Tuning an antibody Fv against a Streptomyces helicase-like protein

A lone methionine lay on a loop at this binding site, among proline-containing loops and helical surfaces that mixed small nonpolar side chains with threonines and glutamates. The target was a putative helicase-like protein from Streptomyces, possibly just one domain of it, and the binder was an antibody Fv. Every structure and binding outcome described here came from computation rather than experiment.

Target sequence: MEQSAAVPAGVPGLAKMTAFERGIAALAQYTTREGHAKVPRKHEENLHPAGGGDPVMVRLGVWLSNTKSRRTKLTSEQVTTLAGPGLDWA

Starting design: VH: EVQLLESGGDLIQPGGSLRLSCAASGVTVSDYFMSWVRQAPGKGLEWVSIIKTDGSTNYADSVKGRFTISRDNSKNTLYLQMHSLRAEDTAVYYCARVMVLGYMDVWGKGTTVTVSS VL: DIVMTQSPSFLSASVGDRVTITCRASQGISIALAWYQQKPGKAPKLLIQAAFTLQSGVPSRFSGSGSGTEFTLTISSLQPEDFATYYCQQLIRLPHTFGQGTKVEIK

Numbering runs sequentially along each chain. Binder residues carry the prefix VH or VL, and all others belong to the target. Each candidate was made from the best design so far and compared with it.

The first candidate carried VL Arg93Phe, replacing a CDR-L3 arginine that formed a salt bridge with Glu77. It was predicted to bind less avidly than the starting design. The phenylalanine lay against Ser76 and Glu77, but a neutral ring was probably a poorer neighbour for the carboxylate than a positive charge. The arginine stayed.

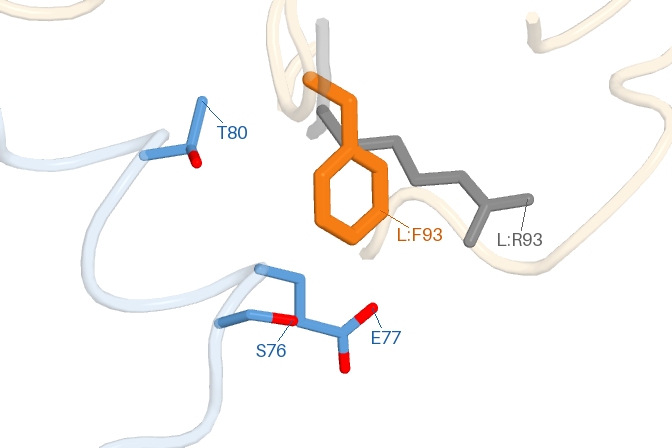
VL Arg93Phe beside Ser76, Glu77 and Thr80, with the old side chain gray, the new one orange and target residues blue. In every panel, a dashed line is a polar contact in that particular model; the discussion ignores those that don't recur across predictions.

VH Tyr103Trp enlarged a CDR-H3 residue that only grazed Thr31. Owing to this mutation, the modelled complex weakened. The tryptophan packed against Ala28 and Thr31, so the added contact did not explain the result, though the larger ring may have been awkward to accommodate. It was discarded.

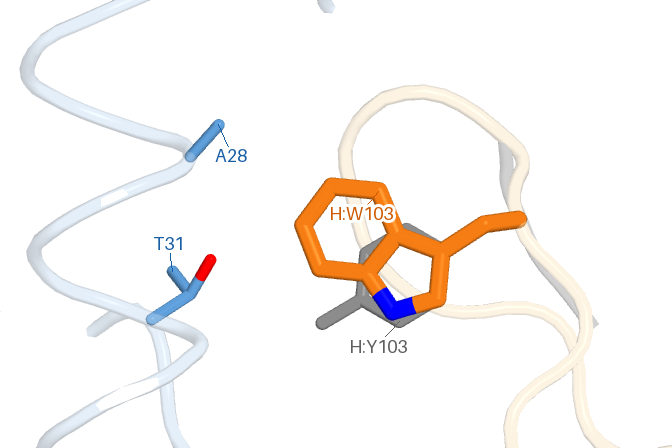
VH Tyr103Trp with target residues Ala28 and Thr31.

VH Asp31Asn + VL Leu54Glu changed a CDR-H1 residue that brushed Pro85 and a CDR-L2 residue that brushed Thr32. The variant's predicted binding paralleled that of the best design so far. Both contacts remained faint, and the glutamate also just reached Ala9. Charge probably mattered little at such peripheral positions, and neither mutation was kept.

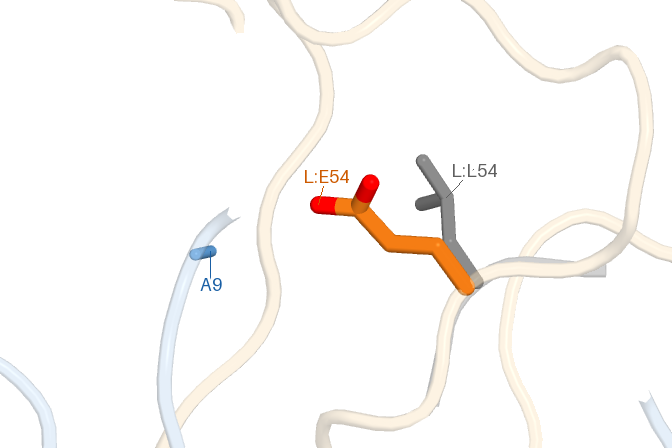
VL Leu54Glu with target residue Ala9.

VL Leu54Asn put a small amide in place of the same leucine at the fringe of Thr32. The computed affinity came out about even. Asparagine made the same glancing contact, suggesting that the leucine's hydrophobicity contributed little to the interface. The design was left unchanged.

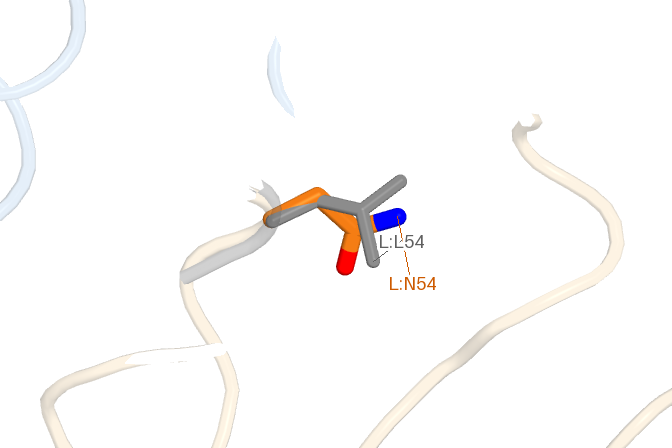
VL Leu54Asn, with no target residue near enough to be drawn.

VL Leu54Met offered a flexible nonpolar chain for that marginal contact. Interaction with the target was predicted to be essentially unaffected. Methionine also did no more than skim Thr32, as might be expected of a position facing little target surface, and leucine remained.

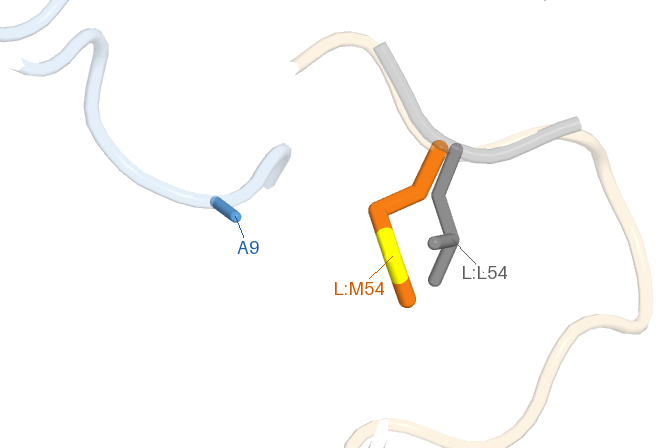
VL Leu54Met with target residue Ala9.

VH Phe33Leu + VH Leu101Met altered a CDR-H1 ring resting on Ala83 and Gly84 and a CDR-H3 leucine nestled among Ile24, Leu27, Ala28 and Thr81. This binder was expected to bind less avidly than the best design so far. Both replacements kept those partners, and the methionine added a backbone hydrogen bond with Thr81. The fit may have been less snug, but the loss could not be assigned to either mutation, and both were dropped.

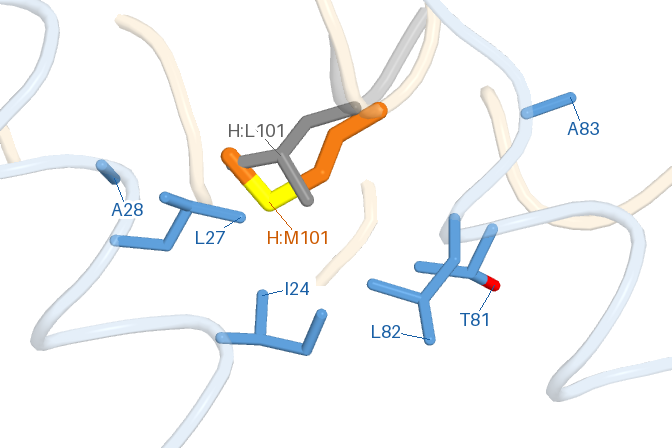
VH Leu101Met among Ile24, Leu27, Ala28, Thr81, Leu82 and Ala83.

VH Gly102Asn added a side chain at a CDR-H3 position that had no steady contact with the target. With it, the modelled complex strengthened. The asparagine formed a hydrogen bond to the backbone of Thr80. A short amide is well suited to meeting an exposed peptide group, and this bond plausibly supplied the gain. The candidate became the best design so far.

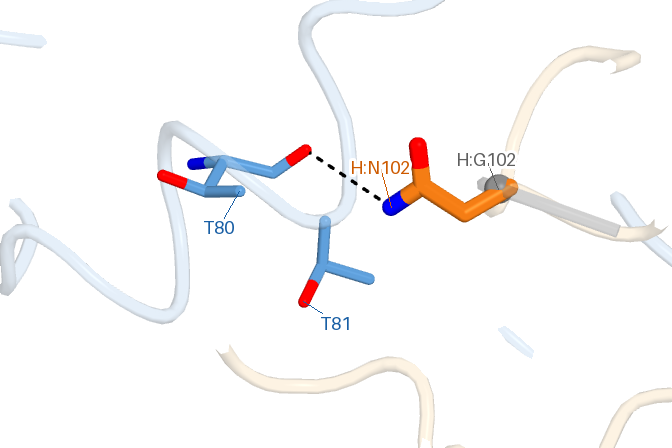
VH Gly102Asn beside Thr80 and Thr81.

VL Ser30Asp replaced a CDR-L1 serine that was hydrogen-bonded to Glu21. Its predicted binding fell far short of the best design so far. The aspartate brought a negative charge close to the glutamate, and neighbouring VL Ile31 lost its packing on Glu21. Repulsion between the carboxylates was the likely cause, and the serine was retained.

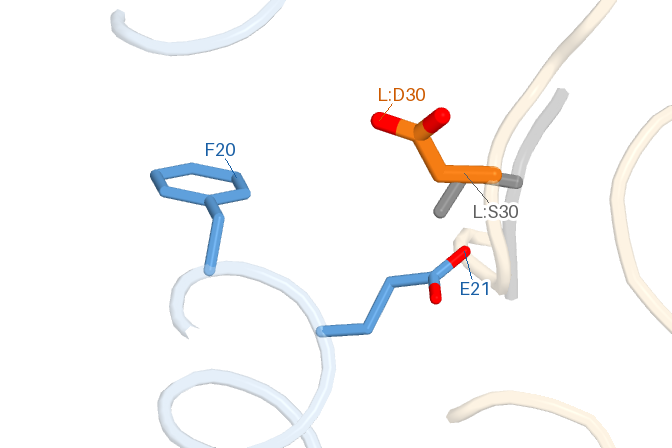
VL Ser30Asp beside Phe20 and Glu21.

VH Leu101Ile substituted an isomer for the leucine that contacted Ile24, Leu27, Ala28 and Thr81. The computed affinity came out behind. Isoleucine held the nonpolar partners but no longer packed on Thr81. Because it branches closer to the backbone, it probably filled this hollow less well despite having the same volume. Leucine stayed.

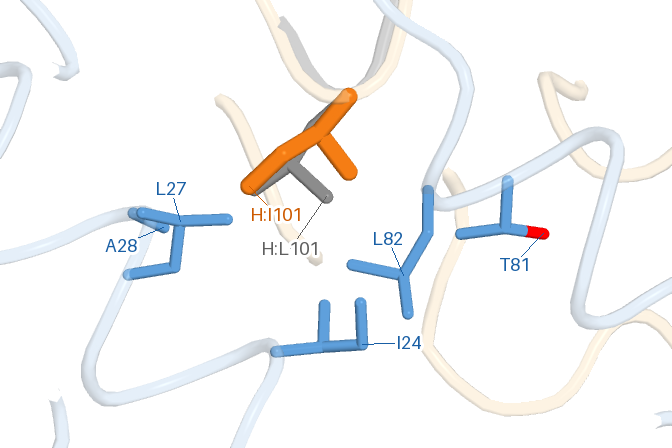
VH Leu101Ile among Ile24, Leu27, Ala28, Thr81 and Leu82.

VH Tyr32Ile + VL Ser56Lys changed a CDR-H1 tyrosine that lay on Pro85 and a CDR-L2 serine that by then only grazed Thr32. Under this pair, interaction with the target was predicted to be favoured. The isoleucine made only faint contact with Pro85, whereas the lysine packed along Arg33 and hydrogen-bonded to its backbone. The lysine's long reach offered a plausible explanation, although neither mutation was tested alone. Both were carried forward.

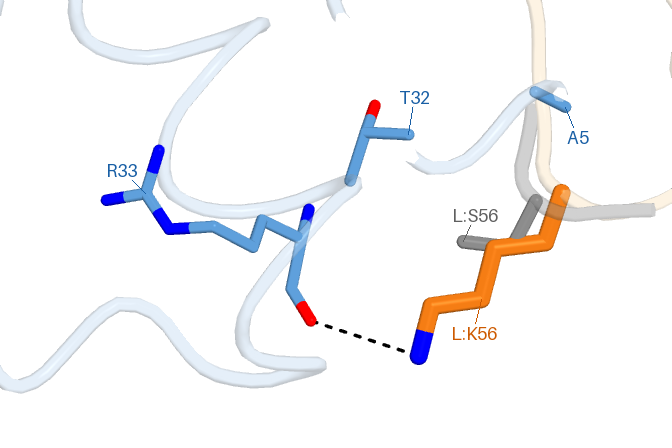
VL Ser56Lys with Ala5, Thr32 and Arg33.

VL Arg93Lys exchanged the arginine paired with Glu77 for another basic residue. This binder was predicted to bind about as avidly as the best design so far. The lysine made only light contact with Glu77 and Thr80, without the salt bridge. Considered alongside the phenylalanine result, this suggested that a nearby positive charge mattered more than an exact pairing. Arginine was kept.

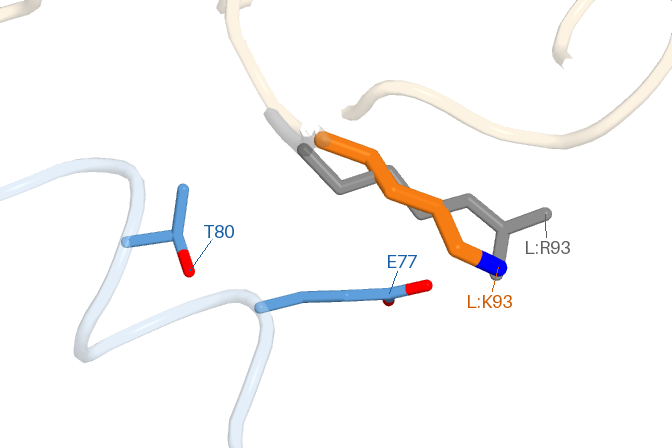
VL Arg93Lys beside Glu77 and Thr80.

VH Leu101Tyr introduced an aromatic ring where leucine now touched Ile24, Leu27, Ala28, Thr81 and Leu82. The modelled complex weakened greatly. Tyrosine hydrogen-bonded to the backbones of Ile24 and Ala28, its main chain bonded with Ala83, and VH Phe33 and VH Thr53 gained contact with Asp88, but the Leu82 contact disappeared. A rigid ring with a polar tip was probably a poor match for the aliphatic hollow, whatever bonds it added. It was rejected.

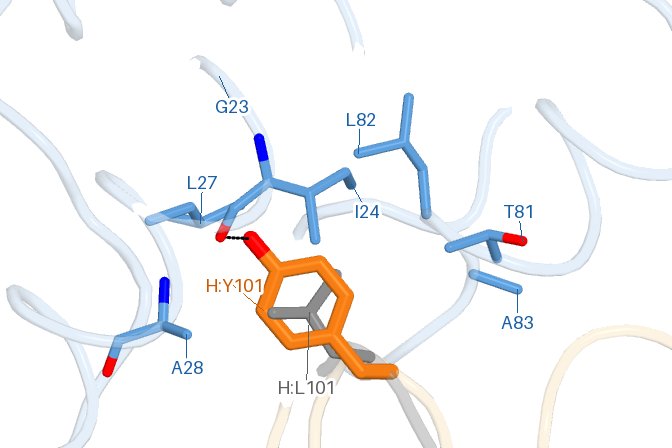
VH Leu101Tyr among Gly23, Ile24, Leu27, Ala28, Thr81, Leu82 and Ala83.

VL Thr53Leu enlarged a CDR-L2 residue that sat against Ala28. In predicted binding, it underperformed the best design so far. Leucine spread across Ala28, Gln29 and Thr32, while adjacent VL Phe52 lost contact with Met17. The extra bulk may have shifted the loop at its neighbour's expense, and threonine remained.

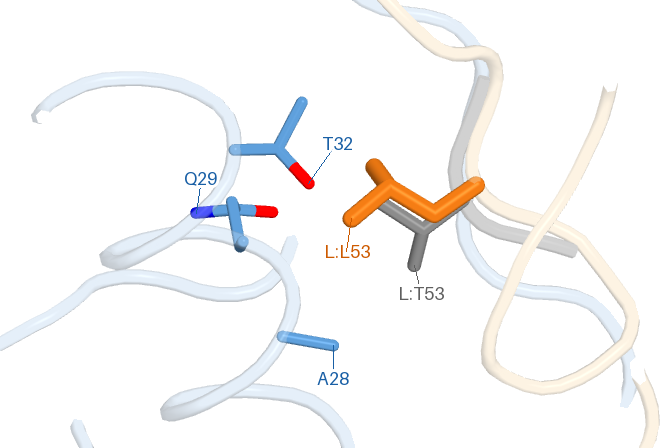
VL Thr53Leu against Ala28, Gln29 and Thr32.

VL Phe52Leu + VL Leu54Trp changed both the ring that packed on Val11, Pro12, Met17 and Ala25 and the leucine at the edge of Thr32. The computed affinity came out far behind. The new leucine reached only Val11 and Pro12, the tryptophan settled on Pro8, and VL Lys56 lost its hold on Arg33. Either an underfilled nonpolar patch or displacement of the loop by tryptophan could have been responsible. Neither mutation was adopted.

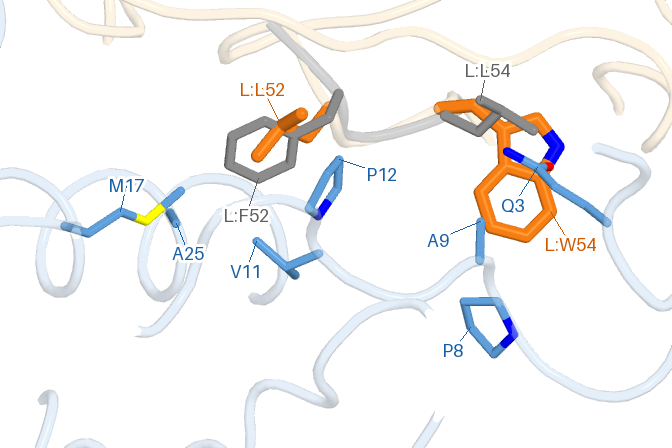
VL Phe52Leu + VL Leu54Trp with Gln3, Pro8, Ala9, Val11, Pro12, Met17 and Ala25.

VH Tyr103Ile removed the CDR-H3 ring that lightly brushed Thr31 and Thr32. Interaction with the target was predicted to be favoured. Isoleucine itself made no steady contact, but VH Ile32 and VH Met99 now packed on Pro85, while VH Val100 left Gly84. The benefit therefore seemed indirect: a smaller residue may have let the loops settle, which would also fit the poorer result with tryptophan. This became the best design so far.

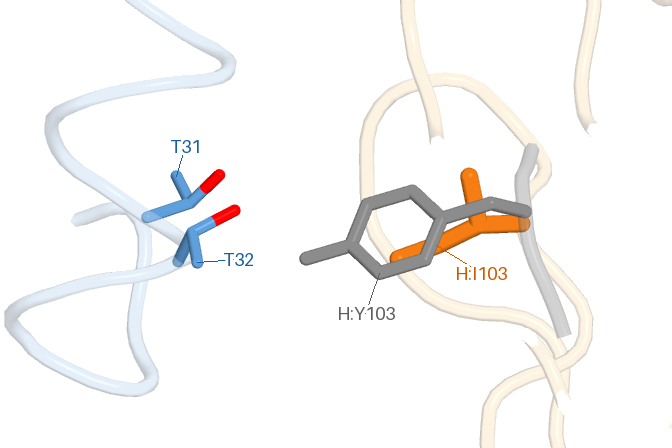
VH Tyr103Ile with Thr31 and Thr32.

VH Leu101Trp replaced the leucine that packed on Ile24, Leu27, Ala28 and Leu82 and shared a backbone hydrogen bond with Ala83. The resulting binder was expected to bind far less avidly. Tryptophan kept that bond and gained packing and a backbone bond at Thr81, but gave up Leu82. VH Met99 also lost Pro85, and VH Val100 lost Ala37. The bulky ring had probably pushed the surrounding loop out of place, and leucine was retained.

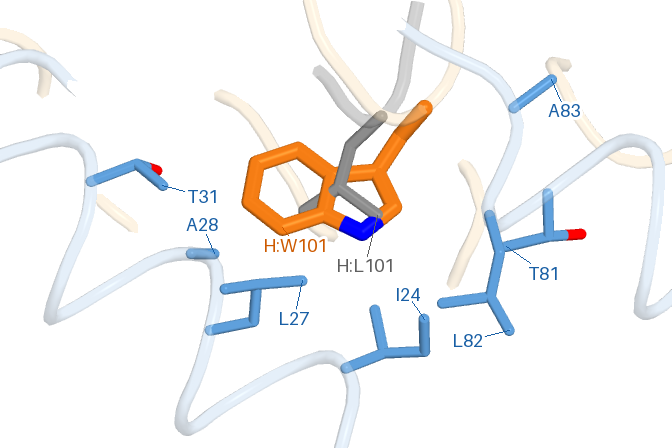
VH Leu101Trp among Ile24, Leu27, Ala28, Thr31, Thr81, Leu82 and Ala83.

VH Val98Ile + VL Ser30Ile changed a CDR-H3 valine that grazed Pro85 and the serine bonded to Glu21. The modelled complex stayed about as strong as before. VH Ile98 packed on Pro85, VH Val100 gained a backbone bond there, and VL Ile30 lay against Phe20 and Glu21. However, the serine's hydrogen bond was gone, VH Met99 left Pro85, and VH Leu101 lost its links to Leu82 and Ala83. Gains and losses may have cancelled, and the pair was not kept.

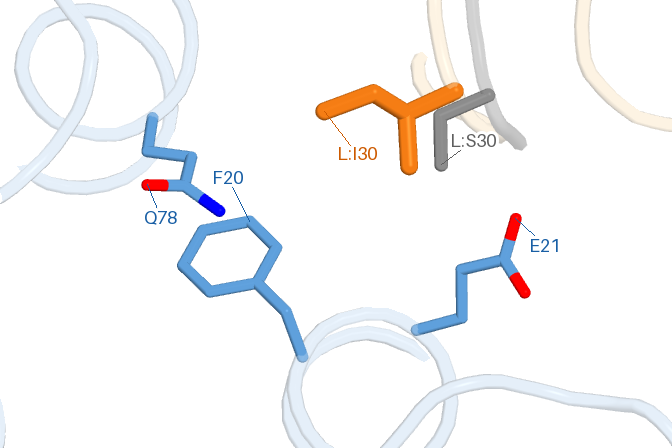
VL Ser30Ile with Phe20, Glu21 and Gln78.

The best design overall thus carried VH Tyr32Ile + VH Gly102Asn + VH Tyr103Ile + VL Ser56Lys. It was predicted to bind far better than the starting design, and its interface was modelled with confidence.

Final design: VH: EVQLLESGGDLIQPGGSLRLSCAASGVTVSDIFMSWVRQAPGKGLEWVSIIKTDGSTNYADSVKGRFTISRDNSKNTLYLQMHSLRAEDTAVYYCARVMVLNIMDVWGKGTTVTVSS VL: DIVMTQSPSFLSASVGDRVTITCRASQGISIALAWYQQKPGKAPKLLIQAAFTLQKGVPSRFSGSGSGTEFTLTISSLQPEDFATYYCQQLIRLPHTFGQGTKVEIK

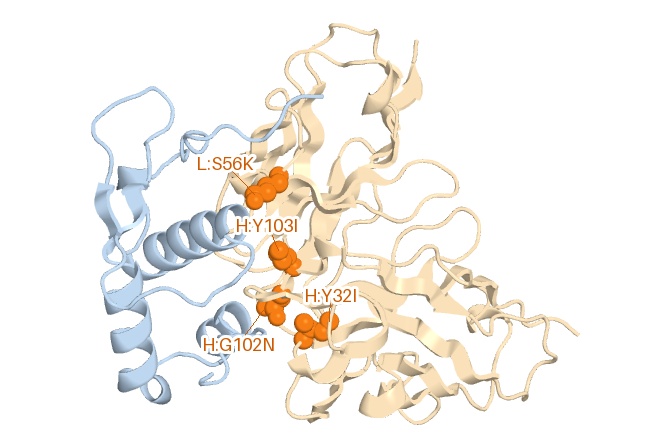
The final complex, with the target pale blue, the binder pale orange and the side chains that differ from the start shown as orange spheres.

The predictions favoured a closely fitted nonpolar core. VH Leu101 suited the hollow formed by Ile24, Leu27, Ala28 and Leu82 better than isoleucine or large aromatic residues did. VL Phe52 covered the patch around Met17, and VH Ile32, VH Phe33 and VH Met99 gathered on Pro85, although their separate contributions were not isolated.

Around this core, the predictions favoured an amide at VH position 102 for the Thr80 backbone, a positive charge at VL position 93 near Glu77, and an uncharged residue at VL position 30 beside Glu21. Lysine at VL position 56, reaching the Arg33 backbone, was favoured in combination with VH Ile32, while VL position 54 tolerated several residues of moderate size. The features to avoid were a negative charge facing Glu21, aromatic bulk at VH positions 101 and 103, and a residue as large as leucine at VL position 53.